Sequence Changes in a Two-Helix Minibinder Against UbiB

The target is the bacterial ubiquinone biosynthesis protein UbiB, possibly one domain of it.

Target sequence: MRERRESGIVPADHTDLGSRILKVNHAGENGAIHIYAGQLVMARLTAPSMVAELREFKAHEEKHRAIFREELDRRGKPRCKSYWLCAAGGYVLGLVTGLFGRSAIAATTVAVEHVVLRHLEHQLELLAGQDEPAVRAIRKIVAEEQQHHDHSASHLTGSPLWPKLLTPVVAASTESVIWLGMHL

Starting binder sequence: GLEARRARLVAQFRAAARELRRNFALWVTSGGEEKRYHYNQIIYYLKRLYRLFKKIVETEALIAAQ

A model of the two together, with the target as the first chain:
Amino acid sequence: MRERRESGIVPADHTDLGSRILKVNHAGENGAIHIYAGQLVMARLTAPSMVAELREFKAHEEKHRAIFREELDRRGKPRCKSYWLCAAGGYVLGLVTGLFGRSAIAATTVAVEHVVLRHLEHQLELLAGQDEPAVRAIRKIVAEEQQHHDHSASHLTGSPLWPKLLTPVVAASTESVIWLGMHL
Amino acid sequence: GLEARRARLVAQFRAAARELRRNFALWVTSGGEEKRYHYNQIIYYLKRLYRLFKKIVETEALIAAQ
């Protein structure tokens, strides 16, 4: 029968749920990489004790980006249109929070990872039984994102200033990036 | 030497960053003329941090060229 001919036999387009989630996650990982990159520029001066940790977390995010990129490549899908916007926004956020030192750096990671982990869990629920390659890709990164959240939270021992200021700003920014990636 | 210059610049950078952080916190929690004062201090310390950062990078490049 020829129903495929009318819809075409083409690679899955970026509007299917699994491919759109992979594009959003790929762009988000690029954003996270650039948050750490901007933080590293400043942290070597303001919070040198955190530099090794930030390099490690950045390397984890680079691995995550590669995981999502590999799956997009397998599908013949381009990266998200917001990919470089995420990078630029992440880098600026990284410079600013890195300048403000240890507590701002840690609070940024906690805020970002809180939103990311919530979305990753929801994505796993949506894709279960529908797109197992996407589910496998997401599962590969969840434990490391949880580790980043928990380790960074352990640095938050005093003043609530940075968590109170950064959590809503970062949450709104991260949600906006996800929304844009899901609709563009 | 160059290492001592770098160390002095980094100390100045850290001190300016502490002042930026202090003025930012006070800017958030103050009103009226005090808020305007702390805003001006934020701008001052951002400019100072930029100048110090350039000098640190310059000094680091000279150290690497040795």

Structures and outcomes alike are computed, not measured: each effect on binding is judged from a predicted model of the complex and the confidence placed in its interface.

1. Once Arg14Asp and Val57His are introduced, the interaction between this binder and the target is predicted to weaken greatly. Binder Arg14, in the first helix, uses its side chain to hydrogen-bond the backbone of target Leu45 and also rests against target Pro48. Val57, in the second helix, has only slight contact with target Arg44. Neither replacement is placed dependably in the model, so their new contacts cannot be read. One likely factor is that the shorter, negatively charged Asp14 cannot stand in for the long arginine. The starting design remains the baseline.

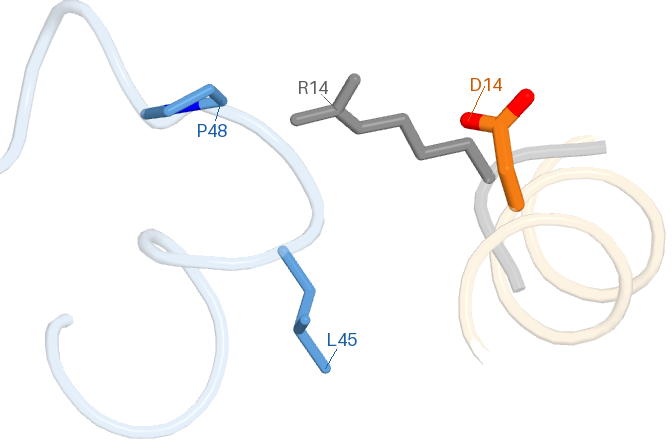
Arg14Asp in the binder, with the old side chain in gray, the new one in orange and target residues Leu45 and Pro48 in blue. The close-ups each come from a single predicted structure, whose polar contacts are dashed; the description keeps to bonds found in a majority of the models.

2. If Arg14Gln and Leu20Glu were made, binding of this binder to the target would probably be compromised. In the model, Gln14 keeps the side-chain hydrogen bond to the backbone of target Leu45 but loses the contact with target Pro48. Elsewhere in the first helix, binder Leu20 lies against target Leu99 and Phe100; Glu20 keeps only Phe100. A charged side chain probably suits this greasy patch poorly, though the pair was tested together and the loss cannot be divided between them. The baseline does not change.

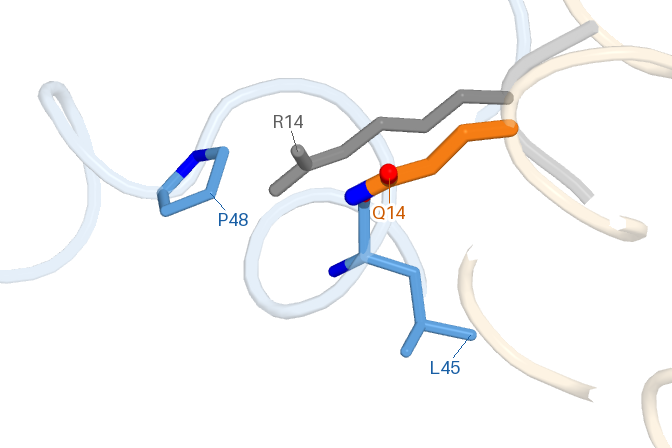
Arg14Gln in the binder, beside target residues Leu45 and Pro48.

3. Judged against the baseline, Phe13Ser together with Phe24Trp confers much diminished predicted binding to the target. Both positions are in the binder's first helix. Phe13 covers target Leu45, Thr46 and Leu99, while Phe24 fills in against target Phe100, Trp162 and Leu165. The model gives no trustworthy position for either new side chain. Serine is small and polar, so it probably cannot replace the nonpolar surface of Phe13; whether the larger tryptophan also does harm is left open. Both mutations are dropped.

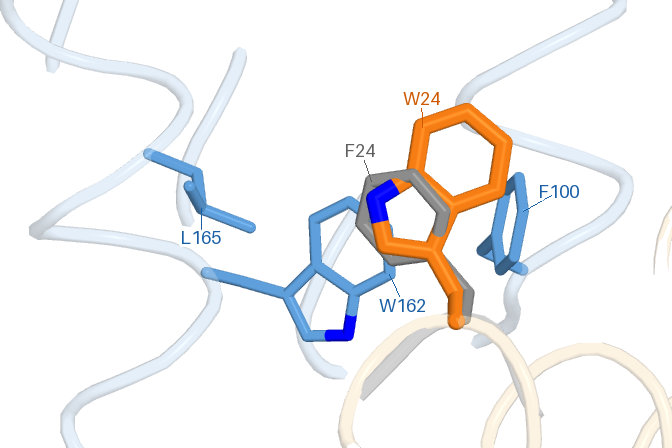
Phe24Trp, with the variant laid onto the earlier design's pose, near target residues Phe100, Trp162 and Leu165.

4. Against the target, the variant carrying Leu49Ile and Glu60Asp is predicted to perform worse than the baseline. Both residues belong to the binder's second helix. Ile49 still touches target Leu99, as Leu49 did. Glu60 forms a salt bridge with target Arg44, but Asp60 has no lasting contact with the target. Aspartate carries the same charge on a shorter side chain, which may leave it out of reach. Binder Phe53 gains target Met42, while binder Phe24 loses target Phe100. The baseline stands.

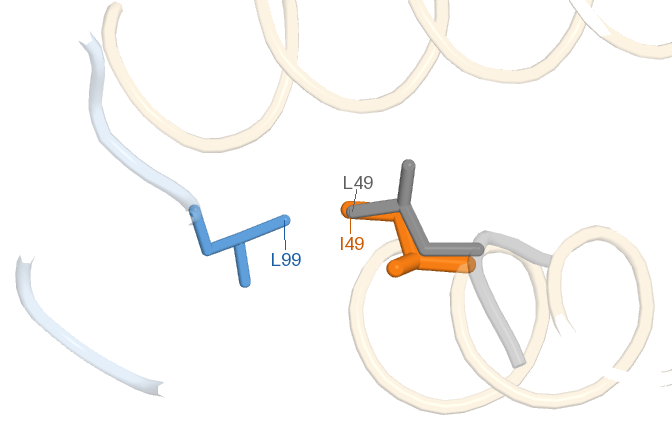
Leu49Ile in the binder, beside target residue Leu99.

5. Arg6Tyr and Arg21Gln, made together, are a predicted gain for binding. Both sit in the binder's first helix. Arg6 lies close to target Arg44, a pairing of like charges; Tyr6 is neutral and only grazes Arg44 and Leu45. Arg21 rests on target Phe100. Gln21 keeps that contact and adds side-chain hydrogen bonds to the backbone of target Leu99 and Phe100. Relief of charge repulsion and the new hydrogen bonds could each contribute, but the round does not separate them. Both mutations are carried forward, and this design becomes the baseline.

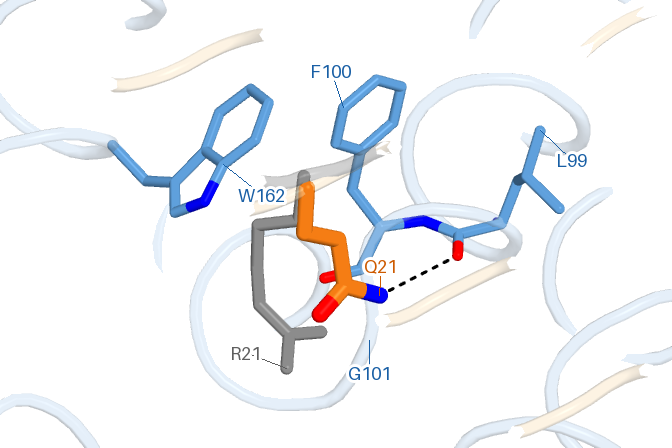
Arg21Gln in the binder, near target residues Leu99, Phe100, Gly101 and Trp162.

6. Once Arg14Phe and Glu60Lys are introduced, the interaction between this binder and the target is predicted to weaken greatly. In the baseline, the side chain of binder Arg14 still hydrogen-bonds the backbone of target Leu45, and binder Glu60 still pairs with target Arg44. Neither new residue has a reliable modelled position. Phenylalanine's side chain cannot form the hydrogen bond, and Lys60 would bring a positive charge towards a positive arginine, so both changes are plausible causes. The baseline is kept.

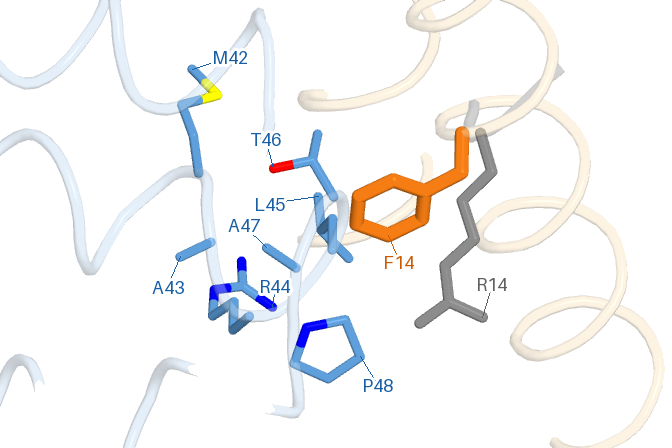
Arg14Phe, with the variant laid onto the earlier design's pose, near target residues Met42, Ala43, Arg44, Leu45, Thr46, Ala47 and Pro48.

7. If Gln21Leu and Phe24Ala were made, binding of this binder to the target would probably be severely compromised. Leu21 touches target Phe100 and Trp162 but gives up the hydrogen bonds that Gln21 made to the target backbone. Ala24 loses all steady contact with the target, where Phe24 had met Phe100, Trp162 and Leu165. Alanine is probably too small to fill the space left by the aromatic ring. Binder Ala17 gains target Leu99, while binder Val10 and Leu20 lose contacts with Leu45 and Leu99 respectively. Neither mutation is retained.

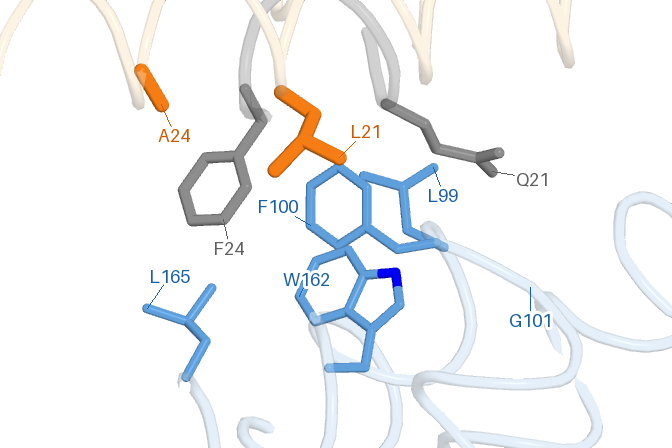
Gln21Leu and Phe24Ala in the binder, near target residues Leu99, Phe100, Gly101, Trp162 and Leu165.

8. Judged against the baseline, Arg14Lys with Ala25Trp confers diminished predicted binding to the target. Lys14 keeps the positive charge but not the hydrogen bond to target Leu45, and it only brushes Leu45 and Thr46. Trp25, also in the first helix, lies firmly against target Leu161, where Ala25 made slight contact. Nearby contacts shift too: binder Gln21 gains Trp162 but loses its hydrogen bond to the backbone of Leu99. The added aromatic surface evidently does not offset the other changes. The baseline remains in place.

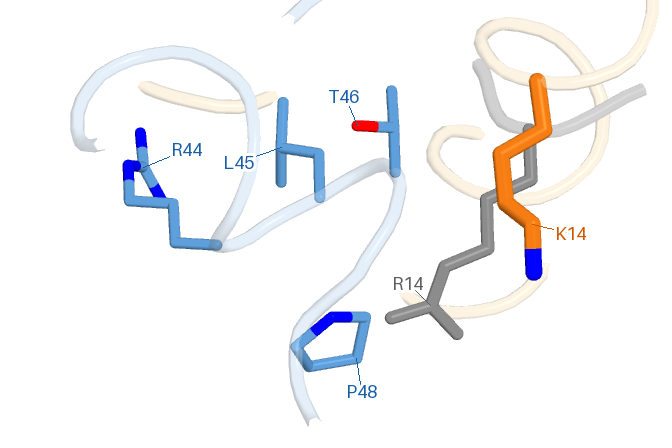
Arg14Lys in the binder, near target residues Arg44, Leu45, Thr46 and Pro48.

9. Against the target, the variant with Phe13Met and Arg14Gly is predicted to perform far worse than the baseline. These neighbours in the first helix both address target Leu45: Phe13 through nonpolar contact, shared with Leu99, and Arg14 through its side-chain hydrogen bond to the backbone. The model does not place either replacement dependably. Glycine has no side chain with which to make that bond, a likely part of the loss; the share due to methionine is unknown. The mutations are discarded.

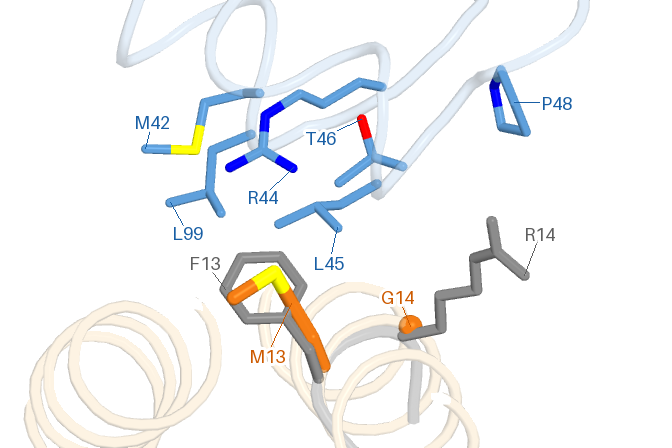
Phe13Met and Arg14Gly, with the variant laid onto the earlier design's pose, near target residues Met42, Arg44, Leu45, Thr46, Pro48 and Leu99.

10. Leu20Phe and Phe24Leu, as a pair, are a large predicted loss for binding. Phe20 still meets target Leu99 and Phe100, just as Leu20 did. Leu24, however, keeps only target Phe100 and gives up Trp162 and Leu165. Leucine is nonpolar but smaller than phenylalanine and not aromatic, which may explain the lost coverage. Binder Val10 also loses target Leu45, and binder Gln21 trades its hydrogen bond to Leu99 for contact with Trp162. The baseline is unchanged.

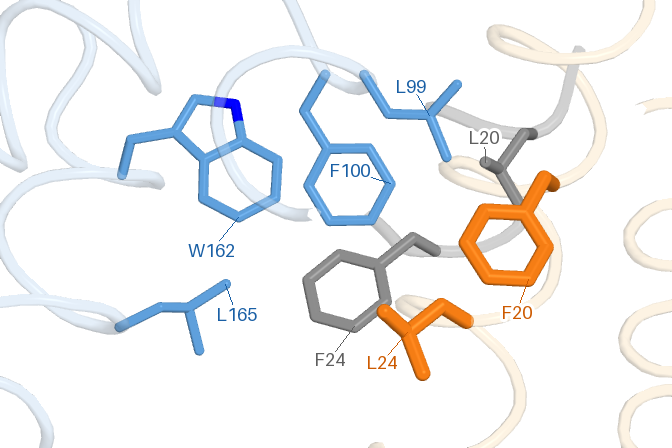
Leu20Phe and Phe24Leu in the binder, near target residues Leu99, Phe100, Trp162 and Leu165.

11. Once Phe24His and Leu49Tyr are introduced, the interaction between this binder and the target is predicted to weaken greatly. Phe24 spans target Phe100, Trp162 and Leu165 from the first helix, and Leu49 touches target Leu99 from the second. Neither new side chain has a dependable position in the model. Histidine is aromatic but more polar than phenylalanine, and so probably less at home among these largely nonpolar neighbours. Tyrosine's part cannot be separated. The design is set aside.

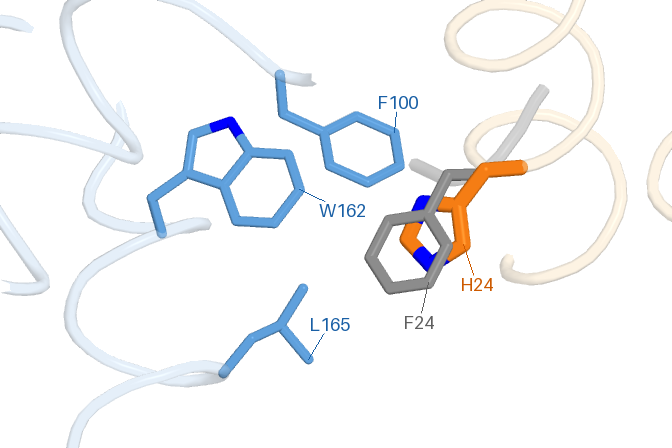
Phe24His in the binder, near target residues Phe100, Trp162 and Leu165.

12. If Thr29Glu and Leu49Ala were made, binding of this binder to the target would probably be improved. Position 29, in the first helix, has no steady contact with the target before or after the change. In the second helix, Leu49 touches target Leu99, and Ala49 gives that contact up. The listed contacts therefore do not explain the gain, nor do they show which mutation matters. Both are carried forward, and the design becomes the new baseline.

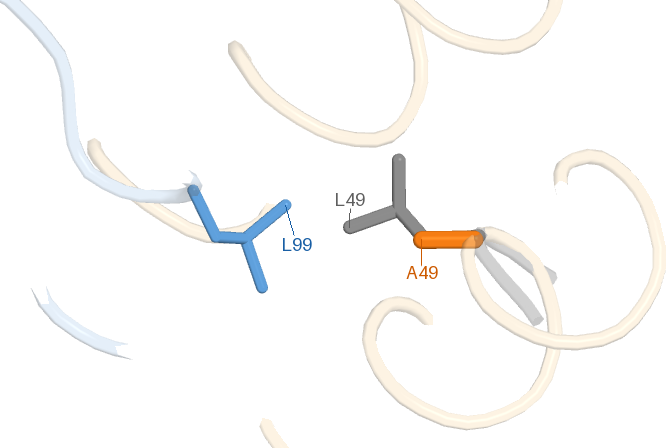
Leu49Ala in the binder, beside target residue Leu99.

13. Judged against the baseline, Arg14Val with Gln21Leu confers much diminished predicted binding to the target. Arg14 hydrogen-bonds the backbone of target Leu45; Gln21 does the same at target Leu99 and also rests on Phe100. Neither replacement is confidently placed. Valine and leucine have purely hydrocarbon side chains, so neither can restore the lost hydrogen bond, a reasonable explanation for the fall. The baseline is retained.

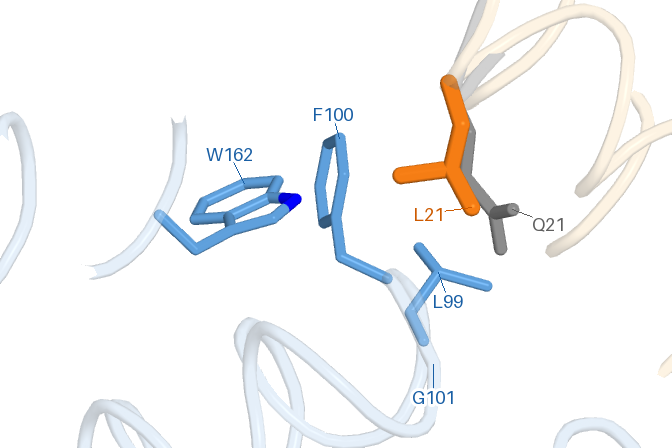
Gln21Leu, with the variant laid onto the earlier design's pose, near target residues Leu99, Phe100, Gly101 and Trp162.

14. Against the target, the variant with Arg14Val and Gln21Val is predicted to perform far worse than the baseline. The same two hydrogen-bonding side chains are replaced, this time both by valine, and again the model offers no dependable position for either. The same inference applies: hydrocarbon side chains cannot bond to the target's backbone at Leu45 and Leu99. Since both positions change at once, their contributions stay entangled. Neither mutation is kept.

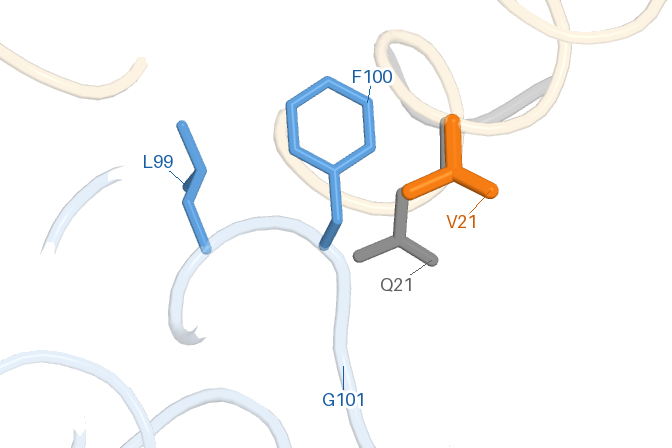
Gln21Val, with the variant laid onto the earlier design's pose, near target residues Leu99, Phe100 and Gly101.

15. Val10Tyr and Arg14Phe, taken together, are a large predicted loss for binding. Both original residues meet target Leu45 from the first helix, Val10 by nonpolar contact and Arg14 by its side-chain hydrogen bond to the backbone. Neither aromatic replacement is placed reliably. Phe14 cannot make that bond, and Tyr10 is much bulkier than valine, so either could contribute. The baseline from round 12 stands.

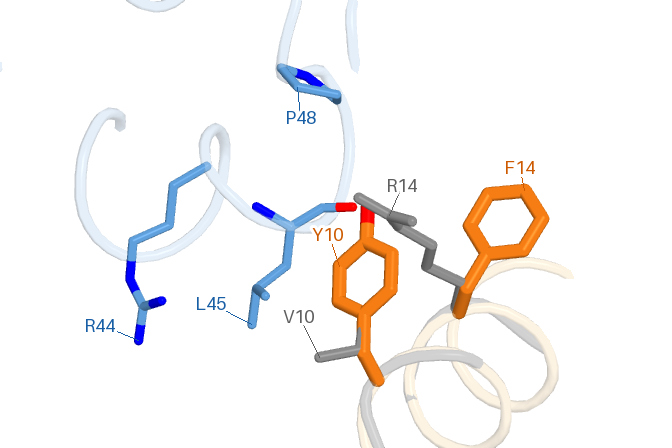
Val10Tyr and Arg14Phe, with the variant laid onto the earlier design's pose, near target residues Arg44, Leu45 and Pro48.

The best design overall is therefore that of round 12, which carries Arg6Tyr, Arg21Gln, Thr29Glu and Leu49Ala and is predicted to bind far better than the start.

Final binder sequence: GLEARYARLVAQFRAAARELQRNFALWVESGGEEKRYHYNQIIYYLKRAYRLFKKIVETEALIAAQ

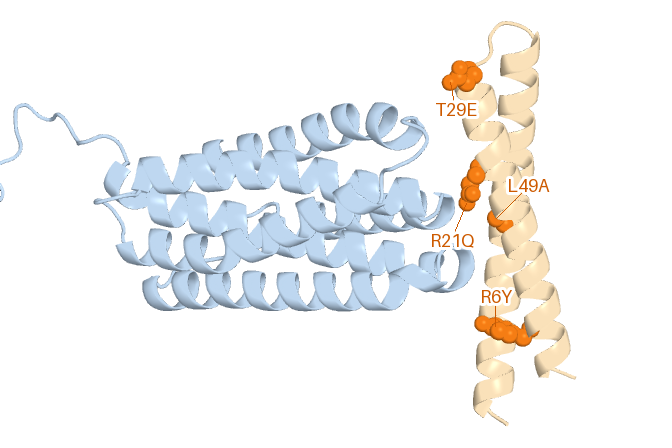
The whole final complex, with the target in pale blue, the binder in pale orange and the side chains that differ from the start as orange spheres.

For this target, the predictions favor a first helix that does most of the work. Around target Leu45 they favor nonpolar Val10 and Phe13, with Arg14 hydrogen-bonding to the backbone. Every replacement tried at Arg14 accompanies a loss, even glutamine, which keeps the bond, though always beside a second mutation. Along target Leu99 and Phe100, they favor nonpolar Leu20 and a polar Gln21 that can reach the backbone; leucine or valine at 21 appears only in much weaker designs. Phe24 suits the pocket of Phe100, Trp162 and Leu165, and tryptophan, alanine, leucine and histidine there all coincide with large losses.

From the second helix, Phe53 offers nonpolar cover to Val41, Met42 and Leu45, although it was never varied. Glu60 is favored as a negative partner for target Arg44; a shorter acid or a positive charge there is best avoided, as is a positive charge at position 6, with the caution that these changes too were tested in pairs. Position 49 seems not to need its contact with Leu99, since alanine belongs to the best design, for reasons the contacts do not reveal.